User: The target is the Macro domain of bovine coronavirus replicase polyprotein 1a.

Target sequence: PNVCFVKGDIIKVSKRVKAEVVVNPANGHMAHGGGVAKAIAVAAGQQFVKETTDMVKSKGVCATGDCYVSTGGKLCKTVLNVVGPDARTQGKQSYALLERVYKHLNKYDCVVTTLISAGIFSVPSDVSLTYLLGTAKKQVVLVSNNQEDFDLISKCQITAV

Starting minibinder sequence: MPKFIFYVPELPSEDEALREVEGILSPFLRNMELSLERIKDGYRVNVIGIDKKGREVPVEIEILKD

Here is the predicted structure of the unmutated complex.
Amino acid sequence: PNVCFVKGDIIKVSKRVKAEVVVNPANGHMAHGGGVAKAIAVAAGQQFVKETTDMVKSKGVCATGDCYVSTGGKLCKTVLNVVGPDARTQGKQSYALLERVYKHLNKYDCVVTTLISAGIFSVPSDVSLTYLLGTAKKQVVLVSNNQEDFDLISKCQITAV
Amino acid sequence: MPKFIFYVPELPSEDEALREVEGILSPFLRNMELSLERIKDGYRVNVIGIDKKGREVPVEIEILKD
């Protein structure tokens, strides 16, 4: 994929680049209770929260690896509410579901995302990055607040070995 | 071409920006040539350097005010 790494806050970045598509690292219940998911829900607003809650009521709990596509309210046009593996409750074999997660991004020419499952869900950042780089095919604006993620992506893109 | 964007609470001076970019990229590139231009919200630093395999690699770094 074509990756532009941005060190910053995903909400501020999404607004500055006028993102059309933002990836939400959701849980299957679309609870949006913490981390990036909470920040997205606050920025997108109550219409987004109701829309995603109603999707769970009508379609059921979103399984790990799957995606519920919603509007993005005040934040952006479209949100990809993806459910990545949760290392706190699932074994390392679930990490391979990140391939399914990152395949959802390929329907869109450009997406803004963090490393899925690398936050609260505690999947190592290098694992999530490996699946992102091996799976996504189009433009990705990858946002992170930490230097370690910059070092990981720089190692992959500049030294390329 | 690798592209990196850093949002900062306050812009450094041009000289500080060049030194920071060189410091950030020095683990990956040697013999860097850097050029800086002012842009709307900060700086764009274009870098050409040599990677571990001897290849000439262009890199773009933007430093933008929050």

Reply: All structures and binding effects here are computed predictions, with no experimental test behind them.

User: Binder Ile48, in strand 3, has no steady contact with the target. What's the verdict on I48T?

Reply: Neutral, with predicted binding about unchanged. Thr48 makes no steady contact either, which probably explains why a polar side chain is tolerated. The starting design remains the current lead.

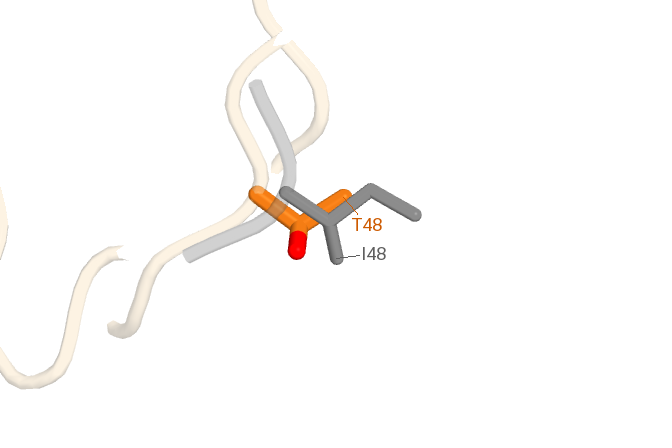
I48T, with no target residue near enough to draw; close-ups show old side chains in gray, new ones in orange and target residues in blue. The close-ups each come from a single predicted structure, whose polar contacts are dashed; a bond that most other predictions lack is treated as absent in the text.

User: Binder Val59, in strand 4, rests against target Ile158. Does V59Y damage the interface?

Reply: Yes, binding is expected to suffer. The mutant has no reliable bound arrangement, so its contacts are unknown. Tyrosine may be too bulky for the space valine fills.

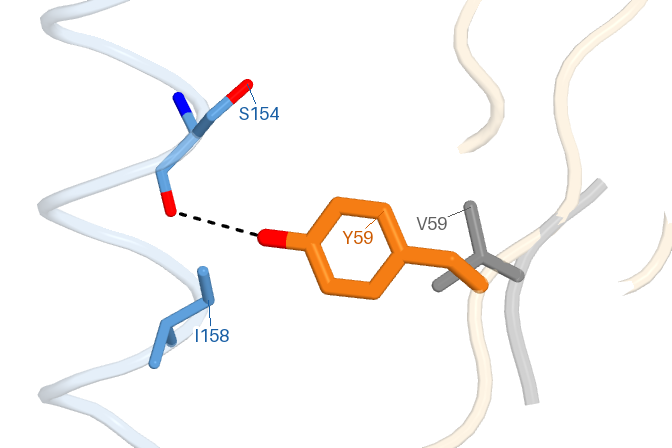
V59Y beside target Ser154 and Ile158.

User: Binder Pro2, in a loop, touches target Gln157 and Ile158. Is the effect of P2Y on affinity positive, negative, or null?

Reply: Negative, by prediction. This mutant cannot be placed confidently on the target either. Compact, rigid proline may suit the approach to strand 1 better than a large aromatic ring.

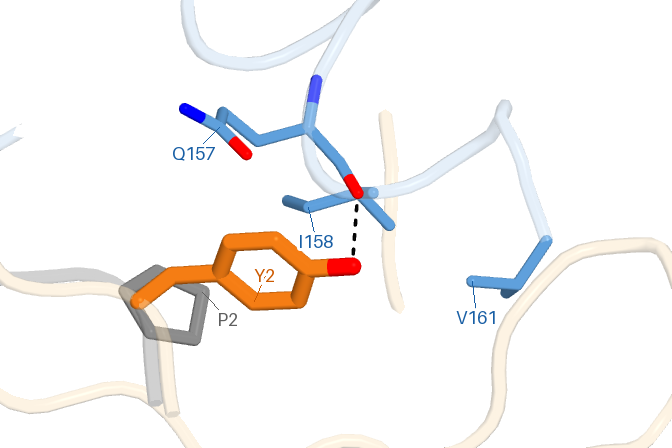
P2Y beside target Gln157, Ile158 and Val161.

User: Binder Phe4, in strand 1, contacts target Phe5, Phe150 and Ser154. Is F4Y predicted to strengthen or weaken binding?

Reply: Neither; predicted binding stays about the same, and the change is not kept. Tyr4 preserves those contacts and hydrogen-bonds to target Ser154, perhaps only repaying the cost of taking its hydroxyl out of water.

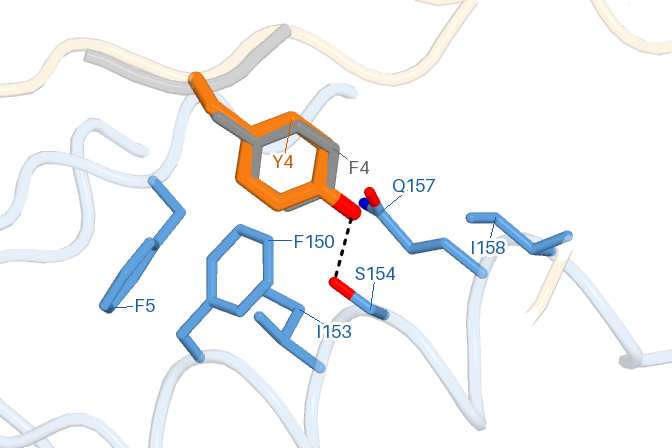
F4Y among target Phe5, Phe150 and Ser154.

User: Binder Ile5 touches target Cys4 and Val6 and pairs its backbone with target Phe5 and Lys7. Binder Lys53, in a loop, grazes target Val161. What's the verdict on F4Y with I5R and K53H?

Reply: Unfavourable, with weaker predicted binding and no dependable placement. Since F4Y alone is neutral, suspicion falls on the other changes, particularly the charge introduced where Ile5 makes nonpolar contacts.

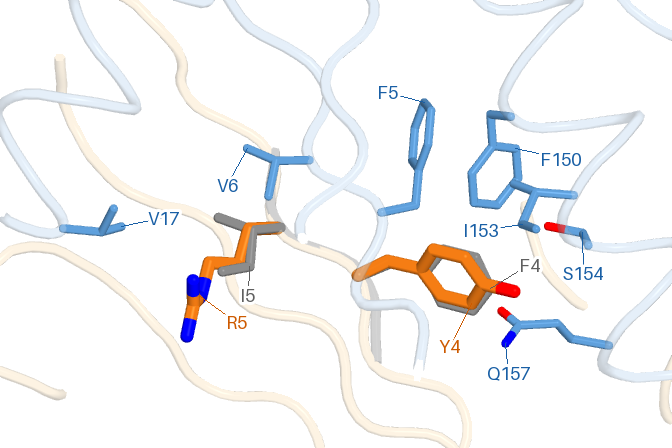
F4Y and I5R, overlaid on the earlier design's pose, near target Phe5, Val6, Val17 and Phe150.

User: Binder Ile24, in helix 1, lies against target Phe150, and binder Asp51, in strand 3, skims target Ile158. Would you be able to tell me whether I24D with D51N damages the interface?

Reply: No, predicted binding benefits greatly, and this becomes the current lead. Asp24 still meets target Phe150, while Asn51 hydrogen-bonds to the backbone of target Ile158. Binder Lys53 gains a bond to the backbone of target Thr159, and binder Val57 settles against target Ile158 and Val161. Unlike aspartate, asparagine can donate a hydrogen bond, which may secure this end of the target, though neither change is tested alone.

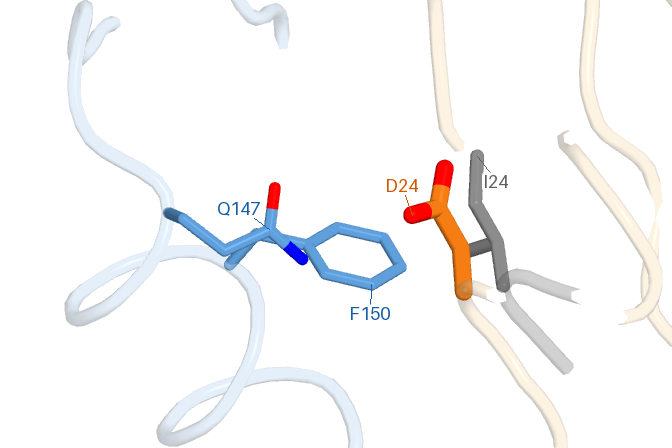
I24D beside target Gln147 and Phe150.

User: Binder Phe4 sits against target Phe5, Phe150 and Ser154, and binder loop residue Leu29 against target Ile158. Is the effect of F4L with L29F positive, negative, or null?

Reply: Strongly negative for predicted affinity. Leu4 loses target Ser154, while Phe29 retains target Ile158. Leucine may underfill its site, or phenylalanine may crowd its own.

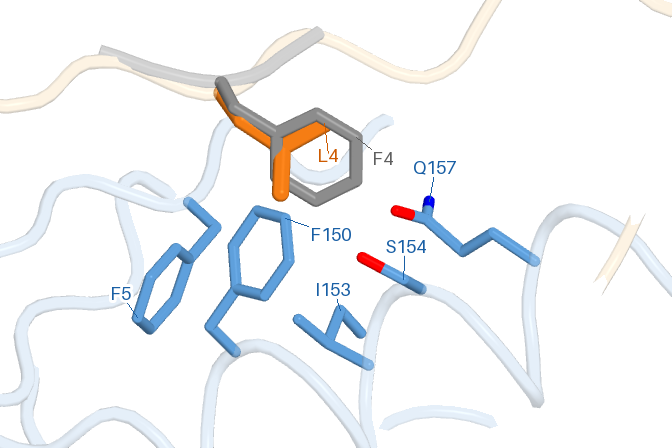
F4L among target Phe5, Phe150 and Ser154.

User: Binder Leu25, in helix 1, lightly touches target Phe150 and Ile158, and binder Glu56 grazes target Val161. Does L25Q with E56D strengthen or weaken binding?

Reply: It is predicted to weaken it greatly. Gln25 instead skims target Gln147 and Asp151, and Asp56 has no steady contact. Binder Phe28 loses target Asp151, and binder Leu29 and Asn51 lose their hold on target Ile158. Leu25 may provide hydrophobic support that positions these residues.

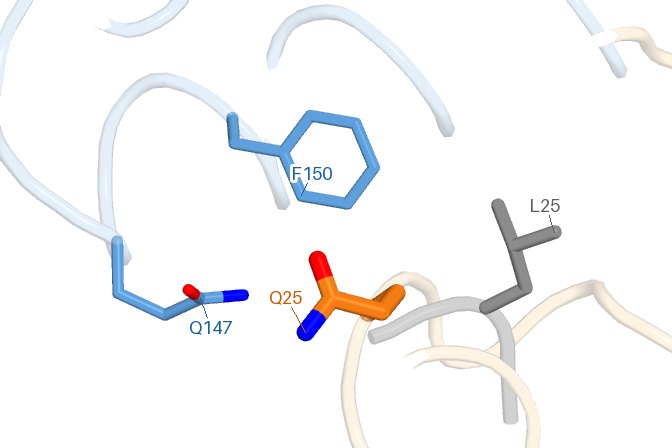
L25Q near target Gln147 and Phe150, with the old binder overlaid on the new pose.

User: Binder Phe28 lies along target helix residues Asp151, Ser154, Lys155 and Ile158, the last shared with binder Leu29. What's the verdict on F28H with L29W?

Reply: Unfavourable: modelled binding weakens. His28 hydrogen-bonds to target Ser154 but loses target Asp151, Trp29 keeps target Ile158, and binder Asp66 gains a salt bridge to target Lys12. The new polar contacts apparently cannot offset a poorer fit in this loop.

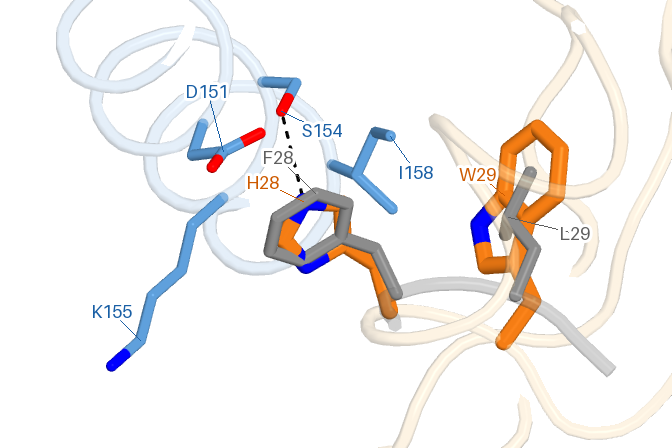
F28H and L29W beside target Asp151, Ser154, Lys155 and Ile158.

User: In the current lead, Pro2 touches target Gln157, Asp24 touches target Phe150, and Asp41 forms a salt bridge with target Arg16. Do P2T, D24E and D41E together damage the interface?

Reply: Yes, predicted binding suffers badly, although all those contacts persist. Glu24 hydrogen-bonds to target Gln147 but also approaches target Asp151. Repulsion between the acids may contribute, as may losing proline's rigidity.

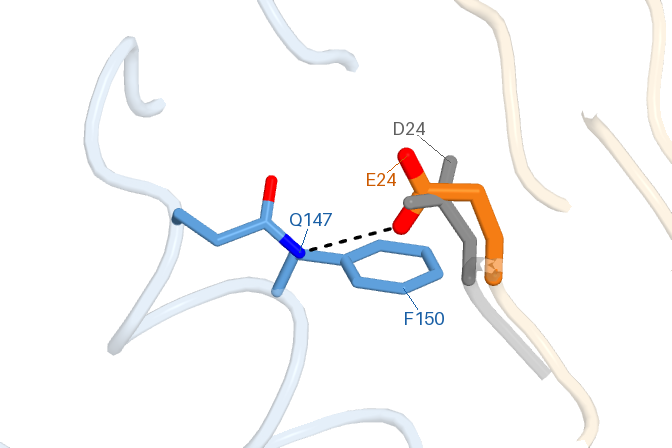
D24E beside target Gln147 and Phe150.

User: Binder Ile5 contacts target Cys4 and Val6, and binder Phe28 covers the target helix around Ser154. Is the effect of I5K with F28L positive, negative, or null?

Reply: Strongly negative in the prediction, with no trustworthy bound structure. Plausible causes are a charge on the paired strand and the loss of a broad aromatic face.

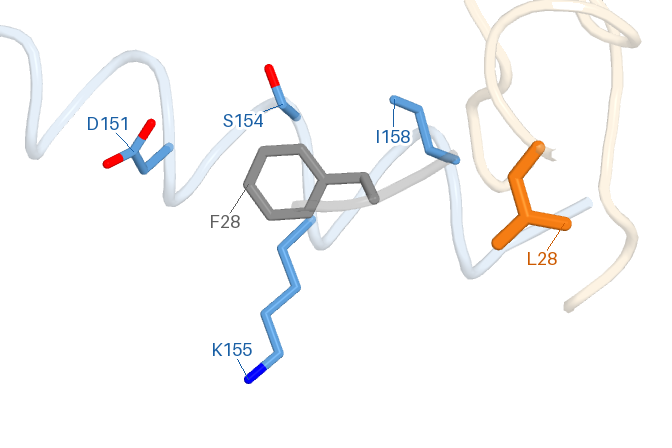
F28L, overlaid on the earlier design's pose, near target Asp151, Ser154, Lys155 and Ile158.

User: Take those same two positions plus binder Lys53, which bonds to the backbone of target Thr159. Do I5N, F28Y and K53N strengthen or weaken binding?

Reply: They are predicted to weaken it. Asn5 keeps the strand pairing and target Val6 but loses target Cys4. Tyr28 bonds to the backbone of target Asp151, and Asn53 retains the bond lysine makes. Some contacts appear elsewhere, but binder Val57 leaves target Ile158. Reduced nonpolar packing may outweigh the gains.

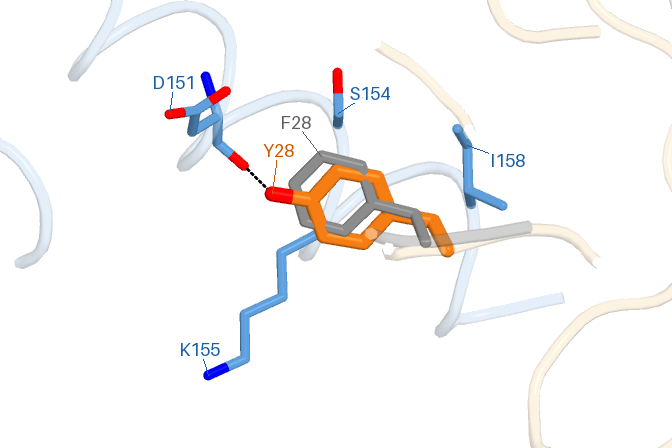
F28Y beside target Asp151, Ser154, Lys155 and Ile158.

User: Binder Phe4 meets target Phe5, Phe150 and Ser154, binder Leu29 meets target Ile158, and binder Lys53 bonds to target Thr159. What's the verdict on F4R, L29V and K53R?

Reply: Very unfavourable, with much weaker predicted binding. Arg4 stays against both rings and hydrogen-bonds to target Ser154 and Gln157, Val29 scarcely reaches target Ile158, and Arg53 bonds to the backbone of target Ala160. Partly burying a charge and shortening Leu29 could both be costly.

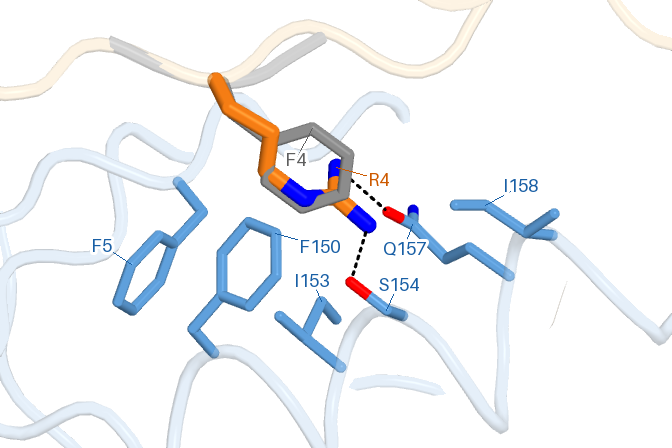
F4R among target Phe5, Phe150, Ile153, Ser154 and Gln157.

User: Binder Ile61, in strand 4, makes no lasting target contact. Does I61M damage the interface?

Reply: No, it is expected to benefit binding, and this mutant becomes the current lead. Met61 reaches target Phe150, probably because its longer, flexible side chain spans a gap that branched isoleucine cannot.

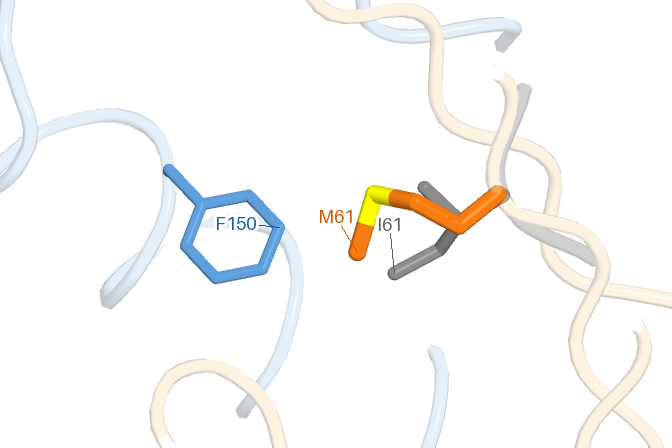
I61M beside target Phe150.

User: Binder Glu56 grazes target Val161, binder Lys65 bonds through its backbone to target Arg16, and binder Asp66 skims target Lys12 and Arg16. Is the effect of E56V, K65Q and D66W positive, negative, or null?

Reply: Null for predicted affinity, so none is kept. Val56 and Gln65 preserve the old contacts. Trp66 lies against target Gly8, Lys12 and Val13 and adds a backbone bond to target Arg16. The contacts don't explain the lack of gain.

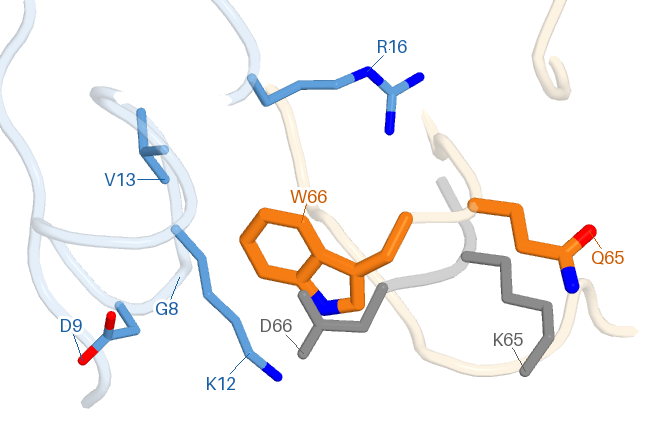
D66W and K65Q near target Gly8, Lys12, Val13 and Arg16.

User: Binder Tyr7, in strand 1, touches target Val6, Val13 and Arg16 and pairs with target Lys7, while binder Met61 touches target Phe150. Does Y7F with M61I strengthen or weaken binding?

Reply: It is predicted to weaken it. Phe7 keeps tyrosine's contacts, but Ile61 loses target Phe150. Undoing the helpful methionine is the likeliest cause.

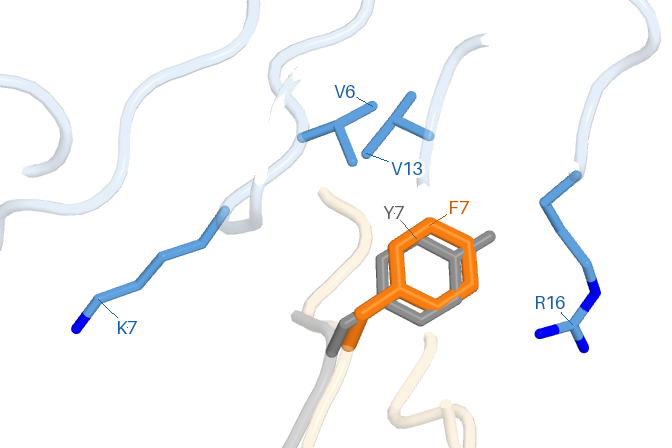
Y7F beside target Val6, Lys7, Val13 and Arg16.

User: Binder Phe4 still contacts target Phe5, Phe150 and Ser154, binder Lys53 bonds to target Thr159, and binder Asp66 grazes target Lys12 and Arg16. What's the verdict on F4Y, K53T and D66E?

Reply: Favourable: predicted binding improves, and all three enter the current lead. Tyr4 hydrogen-bonds to target Ser154, Thr53 only brushes target Thr159 and Val161, and Glu66 stays peripheral. Binder Pro2 and Phe6 gain contact with target Ile158 and Phe5 respectively, while binder Asp24 loses a bond to target Gln147. F4Y alone is neutral in the starting design, so the gain may depend on its companions or the altered background.

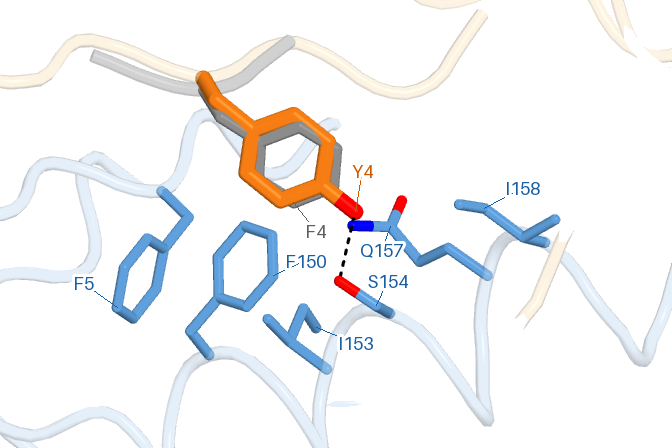
F4Y among target Phe5, Phe150, Ser154 and Ile158.

User: Binder Leu29 rests on target Ile158. Would you be able to tell me whether L29Y damages the interface?

Reply: Yes, computed binding suffers severely. Tyr29 hardly meets target Ile158. Binder Pro2's contact and Asn51's bond with that residue disappear, and binder Val57 leaves target Val161, although binder Asp24 regains its bond to target Gln147. The larger ring probably unsettles this whole region.

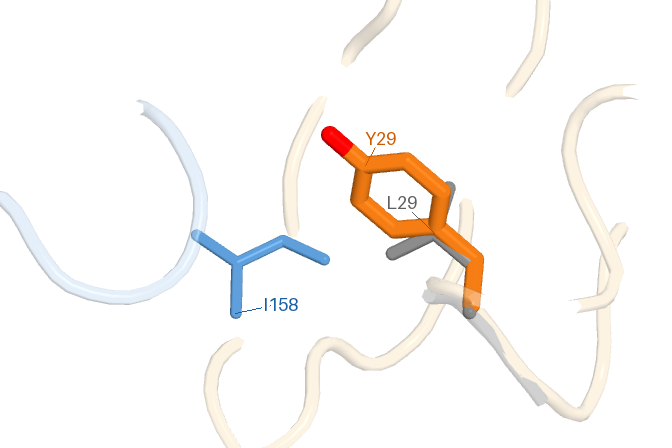
L29Y beside target Ile158.

User: Binder Leu25 skims target Phe150 and Ile158, binder Asn51 touches and bonds to target Ile158, and binder Arg55 lies against target Val161. Is the effect of L25I, N51G and R55M positive, negative, or null?

Reply: Strongly negative for predicted affinity. Ile25 and Met55 keep the old contacts, but Gly51 has no steady contact. Losing asparagine's hydrogen bond is a plausible cause, despite binder Phe28 gaining target Thr159 and binder Thr53 gaining target Val161.

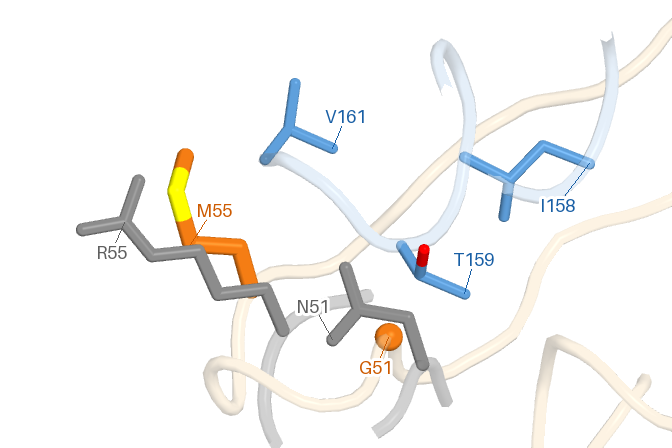
N51G and R55M near target Ile158, Thr159 and Val161.

User: Which design comes out best, and what does this target want from a binder?

Reply: The best carries F4Y, I24D, D51N, K53T, I61M and D66E. It is predicted to bind far better than the start, with a confidently modelled interface.

Final sequence: MPKYIFYVPELPSEDEALREVEGDLSPFLRNMELSLERIKDGYRVNVIGINKTGREVPVEMEILKE

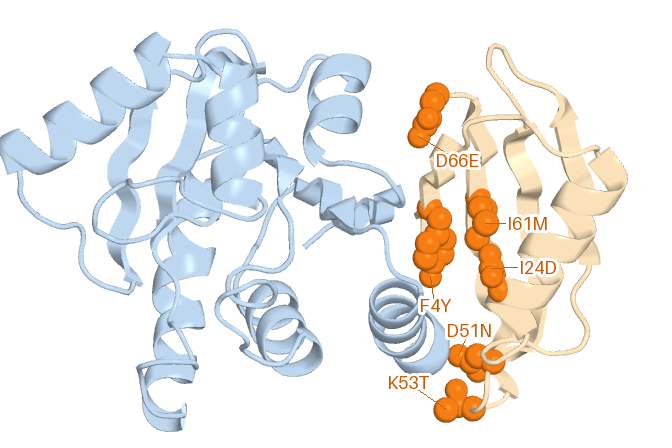
The final complex, with the target pale blue, the binder pale orange and side chains that differ from the start as orange spheres.

The predictions favour a binder strand whose Lys3, Ile5 and Tyr7 pair with the backbone of target Phe5 and Lys7. Binder position 5 appears to want a nonpolar side chain, and position 4 an aromatic ring against target Phe5 and Phe150. Methionine at binder position 61 adds useful packing against target Phe150, which binder Phe6 and the short Asp24 also touch.

Around target Ile158, they favour binder Pro2, Phe28, Leu29 and Val59, probably supported by Leu25, with Asn51 hydrogen-bonding to the target backbone. Binder Arg55 and Val57 cover target Val161, while binder Asp41 and the Lys65 backbone hold target Arg16.

The clearest thing to avoid is tyrosine at binder positions 2, 29 or 59. Combined changes also argue, less directly, against charged or polar residues at 5, leucine or arginine at 4, glutamate at 24, glutamine at 25, replacing Phe28, resizing Leu29, and glycine at 51. In these predictions, extra hydrogen bonds seldom make up for disturbed hydrophobic packing.